# Fitting a helical minibinder to a clostridial recombinase

A phenylalanine stood out from one helix of the target, the catalytic domain of a resolvase/invertase-type recombinase from Clostridium. Isoleucines and methionines extended this greasy surface, and charged residues lined its edges. The starting minibinder laid two helices, joined by a loop, across the site. All structures and changes in binding described here were computed, not measured.

Target sequence: MNIGYIRVSIVEQNESKQVEVLKKYNMDKVFTEKISAKNADRPELKAMIKFAREGDTIYVYSLDRLAKSTKDLLNIVKELQLKGIHLVSYKENMDTSTDIGKLMITMIDAIAEFERINLLERQKEGMAK

Starting binder: MEEEIKRLSKKLRKVIRKINRREKTLMEKIKSGDNDKDNLEKLFEKIKILQKYAYKLYDKIEKLEEELKKANQ

The two are predicted to dock like this:
């Protein structure tokens, strides 16, 4: 099953580009998240993951429409992988069912893990005035 | 001991700059949808080697700083 996830802010409410691109994938079901500035919760994302089954593919316009941070992306991808659900992101040309898509996730994970050292070194430099 | 900490810290900062530059390039390729597997793997392998070296330098510096702190007690 082809499943679309669309995220817009309540302020913008402009989803037309995401809808236009995702039409190309012939989606069977679409989950639309409308987020306010205070909305830390994403009920439509949770409902979509619960709805999806092994062999299903989730389509997003871009990774930043799915996840709010690199850590959040990695947590979502791990949950999808455990359930046998694939992820395709149009903008990044990423498909987690492919070798290159899996490599991209591994690379993003390594960059995110190293950021801890990067942050600590910046803190030391700032304090050593 | 303080001279060695200063020397390793300077080396670590240089390695971190090399890593940051290559990570920026890698992320740009991912964001643009440039997914030439061989090119991405070669760049990532260079990043991993540099990251491993940076972790070793960081660990050594932290140990020397702890030793210096104990010596001053």
């Amino acid at each position: 099953m082809n499943i679309g996830y669309i995220r817009v802010s309540i302020v913008e409410q402009n989803e037309s580009k995401q809808v236009e691109v995702l039409k190309k994938y012939n989606m069977d079901k679409v989950f639309t998240e409308k987020i306010s500035a205070k909305n830390a919760d994403r009920p439509e994302l949770k409902a979509m993951i619960k709805f999806a089954r092994e062999g299903d593919t989730i389509y997003v316009y871009s990774l930043d429409r799915l996840a709010k941070s690199t850590k959040d992306l990695l947590n979502i991808v791990k949950e999808l992988q455990l359930k046998g659900i694939h992820l395709v992101s149009y903008k990044e040309n990423m498909d987690t069912s492919t070798d290159i898509g899996k490599l991209m996730i591994t690379m993003i994970d390594a960059i995110a893990e190293f950021e801890r050292i990067n942050l600590l070194e910046r803190q030391k430099e700032g304090m050593a005035k | 001991m303080e001279e060695e900490i200063k020397r390793l810290s300077k080396k670590l900062r240089k390695v971190i700059r090399k890593i940051n530059r290559r990570e920026k390039t890698l992320m740009e390729k991912i964001k643009s949808g440039d997914n030439d597997k061989d090119n991405l793997e070669k760049l990532f392998e260079k990043i991993k080697i540099l990251q491993k070296y940076a972790y070793k330098l960081y660990d050594k510096i932290e140990k020397l700083e702890e030793e210096l702190k104990k010596a001053n007690q």

Mutations were always made in the binder, on the running best, which was initially the starting sequence.

## Design 1

Glutamine went in place of Glu23, which lay against the target's Ile111 and near its Glu115, and histidine in place of Tyr58, which touched target Ile117 and Leu120. In a word, predicted binding was better, and both mutations were carried forward. The new side chains kept the same packing partners, while binder Ile16 also reached Ile117. Removing a negative charge beside Glu115 probably relieved repulsion, although neither mutation was tested alone.

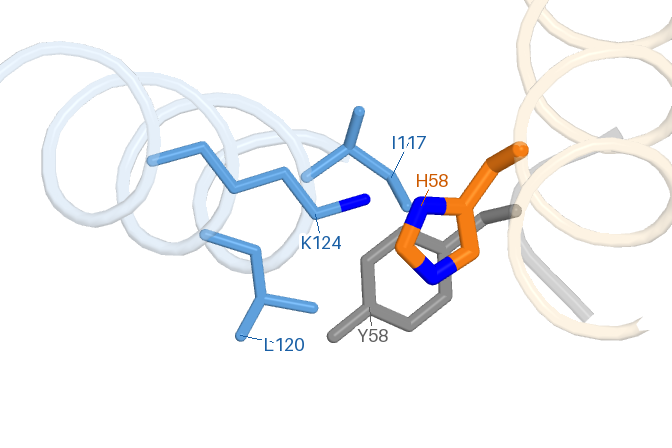
Histidine (orange) in place of binder Tyr58 (gray), with target Ile117, Leu120 and Lys124 (blue). Only one of the repeated predictions is pictured each time, with dashes for its possible hydrogen bonds; the description keeps to bonds found in a majority of the models.

## Design 2

Glutamine was put in place of Asn20, a hydrogen-bond partner of target Asn118, and leucine in place of Asn35, a loop residue that bonded to the target backbone at Glu92 and Asn93 and touched Met104. As a result, predicted affinity fell sharply. No reliable binding arrangement emerged. Leucine's side chain cannot form hydrogen bonds, and glutamine may have reached too far, so both polar attachments could have suffered.

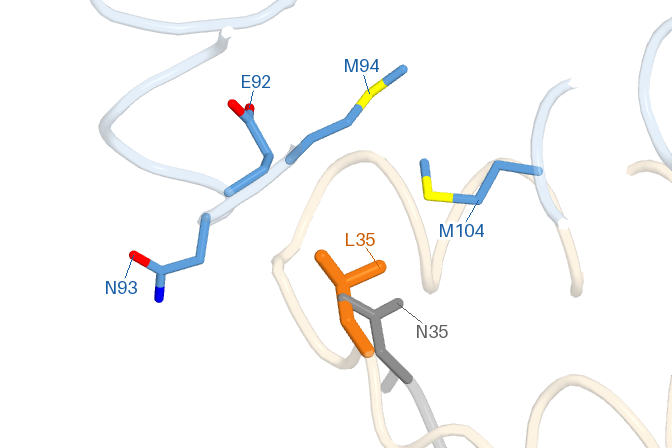
Leucine in place of binder Asn35, with target Glu92, Asn93, Met94 and Met104.

## Design 3

This design had threonine in place of Arg13, which rested on target Glu125, and valine in place of Gln23, which rested on Ile111. Carrying both, the modelled complex appeared far less stable than the running best. The binder's position became uncertain. Both replacements are short and branch close to the backbone, which may have cost reach and weakened the first helix.

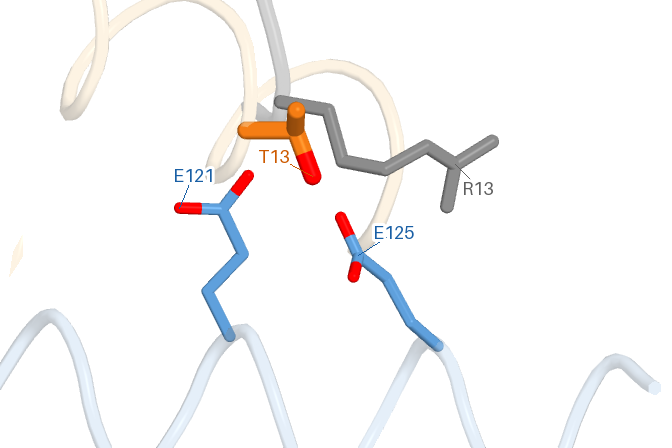
Threonine in place of binder Arg13, with target Glu121 and Glu125.

## Design 4

Arginine went in place of Phe44, whose ring sat against target Thr106, Met107 and Ala110, and lysine in place of Tyr55, which covered Phe114 and Ile117. The prediction, in short, was much worse. The model could not place the binder with confidence. A likely reason was the cost of putting charges, which prefer water, on a largely nonpolar surface.

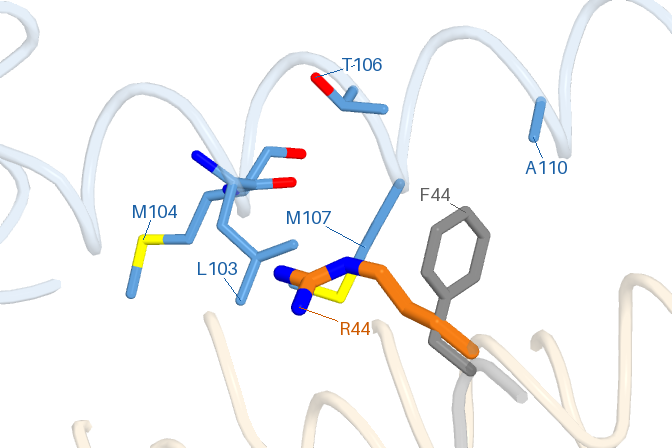
Arginine in place of binder Phe44, laid onto the earlier pose, with target Leu103, Met104, Thr106, Met107 and Ala110.

## Design 5

Arginine in place of Phe44, the ring beside target Met107, was now paired with glutamate in place of His58, which touched Ile117 and Leu120. With these mutations, computed affinity dropped steeply. Again there was no dependable structure. The shared arginine drew suspicion to position 44, but the glutamate also faced hydrocarbon and may have contributed.

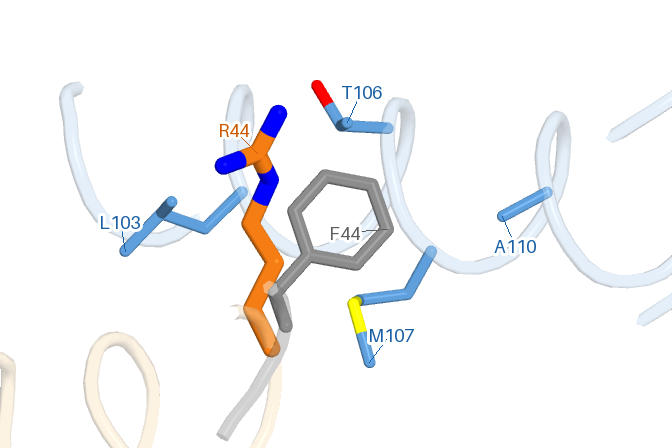
Arginine in place of binder Phe44, with target Leu103, Thr106, Met107 and Ala110.

## Design 6

Methionine was put in place of Ile16, which packed against target Phe114, Ile117 and Glu121, and threonine in place of Asn35, the loop's link to the target backbone. The resulting complex was predicted to be less stable than the running best. Met16 kept its neighbors and added Asn118, but Thr35 merely touched Asn93, losing the hydrogen bonds and Met104. The loop's loss probably outweighed any benefit of methionine's reach.

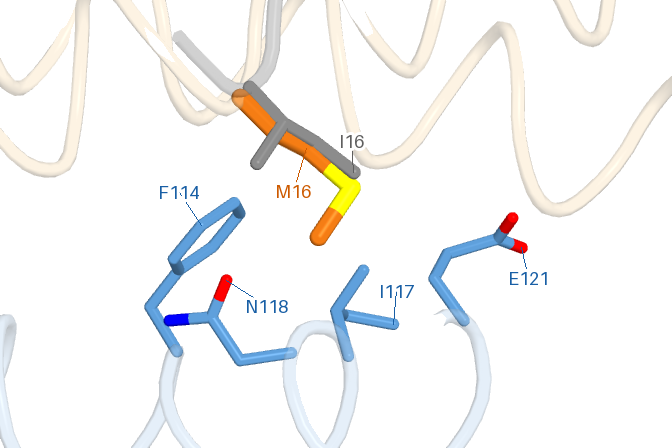
Methionine in place of binder Ile16, with target Phe114, Ile117, Asn118 and Glu121.

## Design 7

Phenylalanine went in place of Ile30, which nestled among target Met104, Met107 and Ile108, and methionine in place of Ile61, which only grazed Lys124. One word summed up the prediction: worse. Both new residues kept the old contacts, so these did not explain the decline. A flat ring may have fitted the site less snugly than isoleucine.

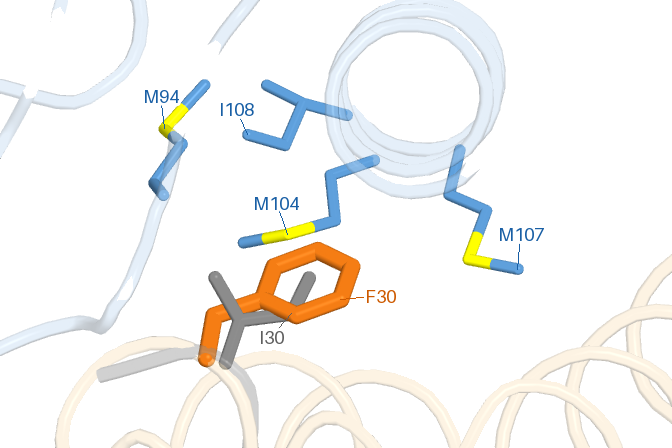
Phenylalanine in place of binder Ile30, with target Met94, Met104, Met107 and Ile108.

## Design 8

Here tyrosine stood in place of Phe44, against target Thr106, Met107 and Ala110, and methionine in place of Ile61, at the fringe near Lys124. Predicted affinity decreased greatly as a result. No convincing complex was found. Since Met61 had been compatible with a defined complex in Design 7, tyrosine was the likelier cause. Its hydroxyl, like arginine's charge, may have found neither room nor a partner.

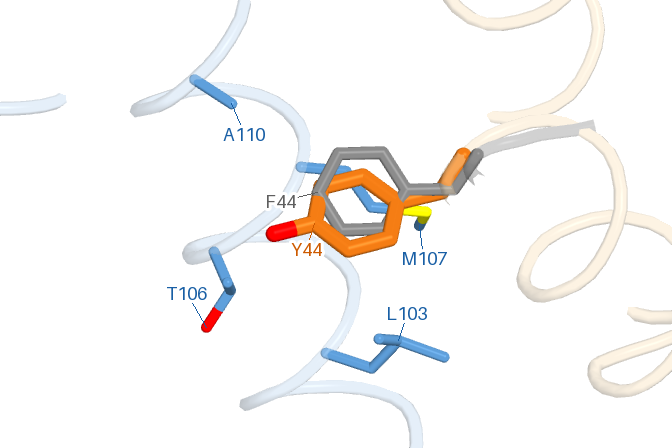
Tyrosine in place of binder Phe44, laid onto the earlier pose, with target Leu103, Thr106, Met107 and Ala110.

## Design 9

Serine was put in place of Asn20, which bonded to target Asn118, and asparagine in place of Ile30, which met Met104, Met107 and Ile108. So altered, the modelled complex looked far less stable than the running best. Its geometry was unresolved. Serine may have fallen short of Asn118, while Asn30 would have brought a polar amide into a greasy patch.

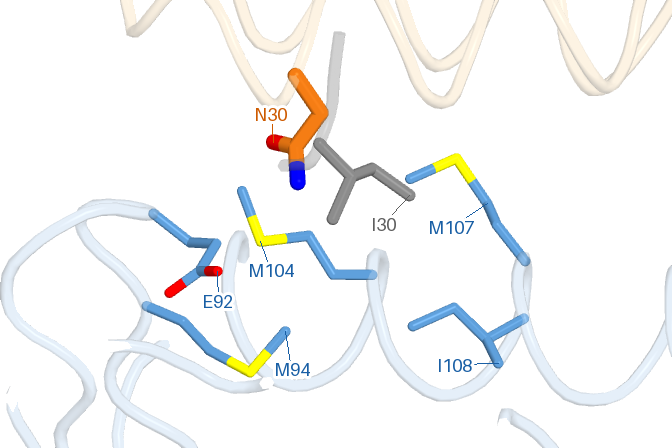
Asparagine in place of binder Ile30, laid onto the earlier pose, with target Glu92, Met94, Met104, Met107 and Ile108.

## Design 10

Threonine went in place of Ile19, which leaned on target Phe114, and tyrosine in place of Lys31, which scarcely reached Lys91 and Glu92. Put in a word, predicted binding was better, and this became the running best. Thr19 still touched Phe114, now joined by binder Gln23, and Tyr31 settled against target Leu63 and Glu92. The ring probably helped by covering surface that lysine had left unused, though its contribution was not separated from threonine's.

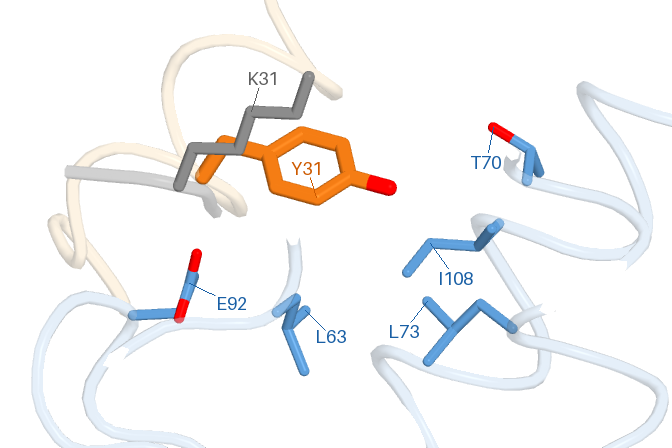
Tyrosine in place of binder Lys31, with target Leu63, Thr70, Leu73, Glu92 and Ile108.

## Design 11

This design had lysine in place of Met27, which spanned target Ile108 and Ile111, and glycine in place of Ser32, which brushed Lys91. In consequence, predicted affinity decreased. Lys27 kept only Ile111, and Gly32 made no lasting contact. Farther off, binder Leu12 met target Glu121, while Arg13 lost the salt bridge it made there in the running best. A charge beside the isoleucines, or a helix end loosened by glycine, could have been responsible.

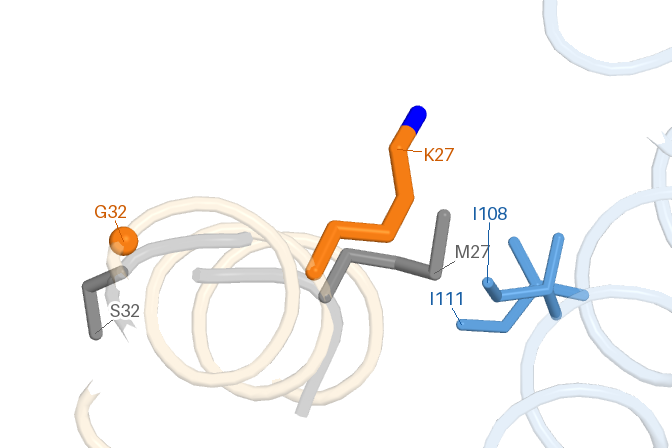
Lysine in place of binder Met27 and glycine in place of Ser32, with target Ile108 and Ile111.

## Design 12

Leucine was put in place of Met27, on target Ile108 and Ile111, and tyrosine in place of His58, which by now touched only Ile117. Carrying these, the modelled complex appeared about as stable as the running best, which was retained. Leu27 gave up Ile108, but binder Tyr31 picked it up, and Tyr58 reached Leu120. Position 27 seemed to accept another nonpolar residue, and position 58 either ring, unless opposing effects had cancelled.

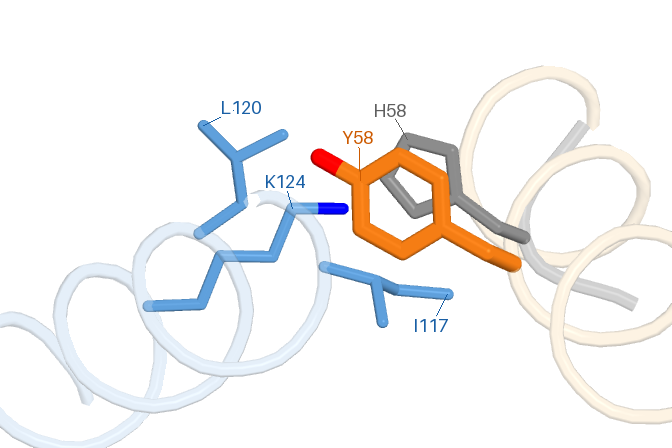
Tyrosine in place of binder His58, with target Ile117, Leu120 and Lys124.

## Design 13

Leucine went in place of both Asn35, which bonded to the backbone of target Glu92 and Asn93, and Lys37, which lay on Ile100. The predicted effect was, in a word, worse. Leu37 stayed on Ile100 and Leu35 touched Asn93 and Met104, but the hydrogen bonds were gone. Nonpolar contact apparently could not replace an amide that satisfied the target's backbone.

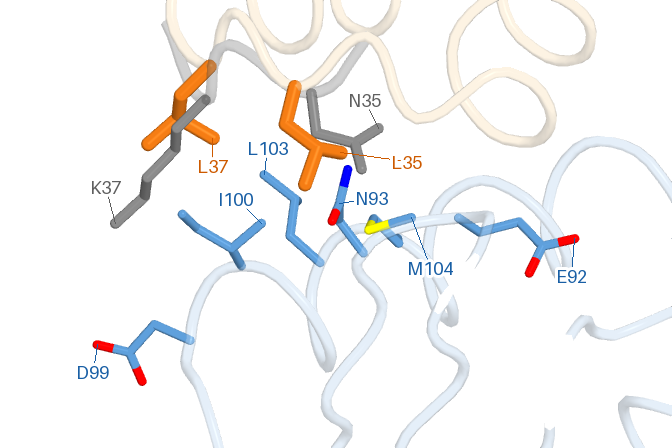
Leucine in place of binder Asn35 and Lys37, with target Glu92, Asn93, Asp99, Ile100, Leu103 and Met104.

## Design 14

Lysine was put in place of Arg13, the salt-bridge partner of target Glu121, and phenylalanine in place of Asn35, which held the backbone at Glu92 and Asn93. As a result, computed affinity declined. Lys13 paired with Glu125 instead, and binder Tyr31 gained a hydrogen bond to target Thr70, but Phe35 touched only Met104. The missing backbone bonds were again the most consistent explanation.

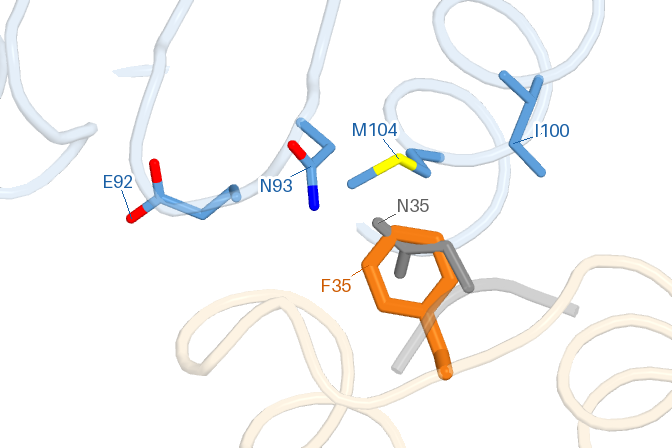
Phenylalanine in place of binder Asn35, with target Glu92, Asn93, Ile100 and Met104.

## Design 15

Phenylalanine went in place of Ile16, which sat against target Ile117 and Glu121, and isoleucine in place of Gly33, a loop residue skimming Lys91, Glu92 and Asn93. With both present, the predicted complex appeared far less stable than the running best. No trustworthy placement was obtained. The ring may have crowded the target helix, or the loop may have needed a backbone bend that glycine makes easily.

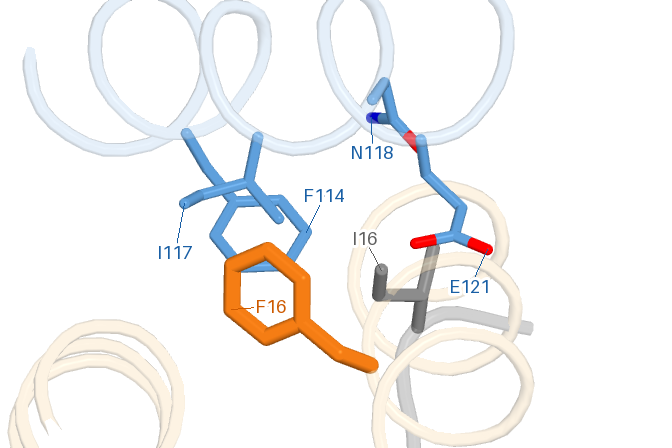
Phenylalanine in place of binder Ile16, laid onto the earlier pose, with target Phe114, Ile117, Asn118 and Glu121.

## Design 16

This design had asparagine in place of Gln23, which touched target Ile111 and Phe114, and proline in place of Glu41, which touched Leu103. The one-word verdict on predicted binding was neutral, and the running best stayed. Asn23 kept only Ile111, and Pro41 remained on Leu103. Binder Leu12 gained target Glu121 and Ile16 gained Phe114, whereas Arg13 lost Glu121 and Ile30 lost Met104. These shifts may have balanced, and proline was perhaps tolerated because it came early in its helix.

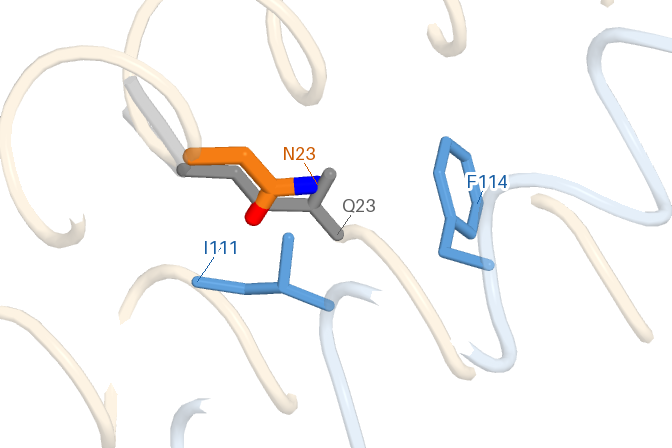
Asparagine in place of binder Gln23, with target Ile111 and Phe114.

## Design 17

Tyrosine was put in place of Gln23, beside target Ile111 and Phe114, and methionine in place of Ile30, among Met104, Met107 and Ile108. Together they caused a large fall in predicted affinity. Tyr23 lost Phe114 and Met30 lost Ile108. Binder Leu26 and Met27 both left target Ile111, and Met27 traded Ile108 for Met107. Although binder Ile16 reached Phe114 and Tyr31 reached Leu73, the bulky tyrosine may have displaced the first helix from its closest fit.

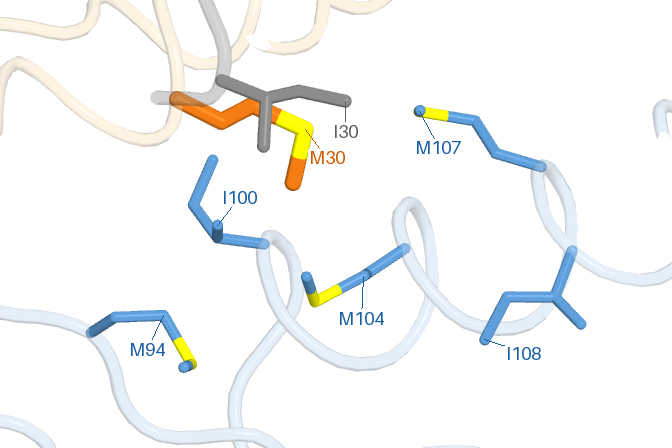
Methionine in place of binder Ile30, with target Met94, Ile100, Met104, Met107 and Ile108.

## Design 18

Isoleucine went in place of Ala54, which abutted target Phe114, and phenylalanine in place of Tyr55, which covered Phe114 and Ile117. Carrying this pair, the modelled complex appeared far less stable than the running best. Ile54 still touched Phe114, but Phe55 held only Ile117. Binder Arg13 lost Glu121, and Asn35 lost its bond to target Asn93. Such distant losses suggested that extra bulk at position 54 had tilted the binder, though the missing hydroxyl could also have mattered.

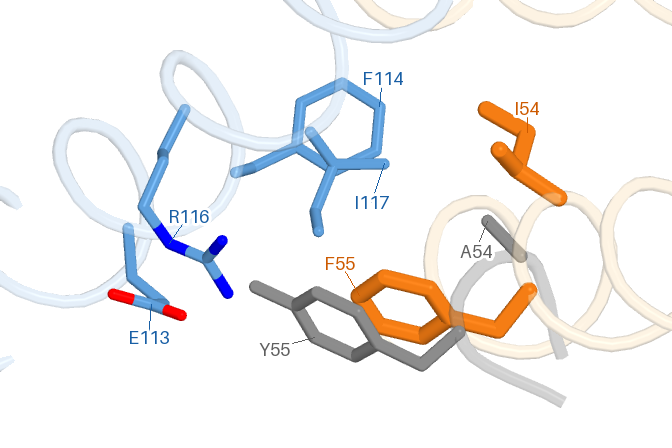
Phenylalanine in place of binder Tyr55 and isoleucine in place of Ala54, with target Glu113, Phe114, Arg116 and Ile117.

## What the target wanted

Design 10 was the best overall, predicted to bind far better than the start, with a confidently modelled interface. It carried threonine in place of Ile19, glutamine in place of Glu23, tyrosine in place of Lys31 and histidine in place of Tyr58.

Final binder: MEEEIKRLSKKLRKVIRKTNRRQKTLMEKIYSGDNDKDNLEKLFEKIKILQKYAYKLHDKIEKLEEELKKANQ

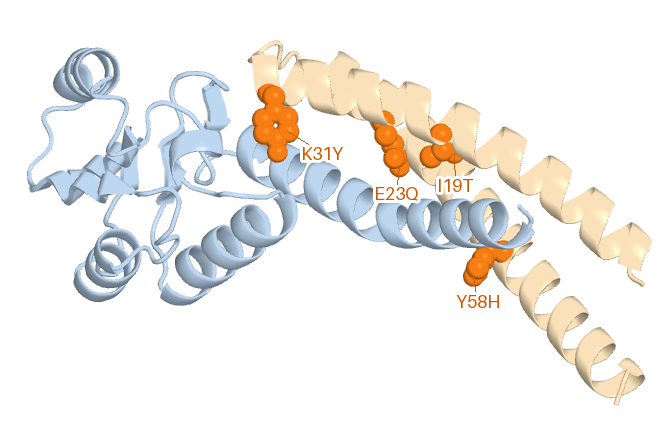
The final complex, with the target pale blue, the binder pale orange and the mutated side chains as orange spheres.

Because mutations came in pairs, preferences at single positions remained inferences. Along the target's greasy stretch from Met104 to Ile111, the predictions favored closely fitted nonpolar binder residues: Phe44, Ile30, Leu26, and methionine or leucine at 27. Around target Phe114 and Ile117, they favored Ile16, a small Ala54, Tyr55, and histidine or tyrosine at 58, with threonine accepted at 19. A neutral amide suited position 23, near target Glu115, and Tyr31 extended the interface to Leu63.

The favored polar attachments were binder Asn35 to the target backbone at Glu92 and Asn93, and Asn20 to Asn118. The best design also kept Gln51 bonded to the backbone of target Ala110, and salt bridges from Arg13 to target Glu121 and from Glu65 to Lys124. The predictions argued against replacing either asparagine, putting charged or polar groups at 30 or 44, and forcing bulky side chains into positions 16, 23 or 54.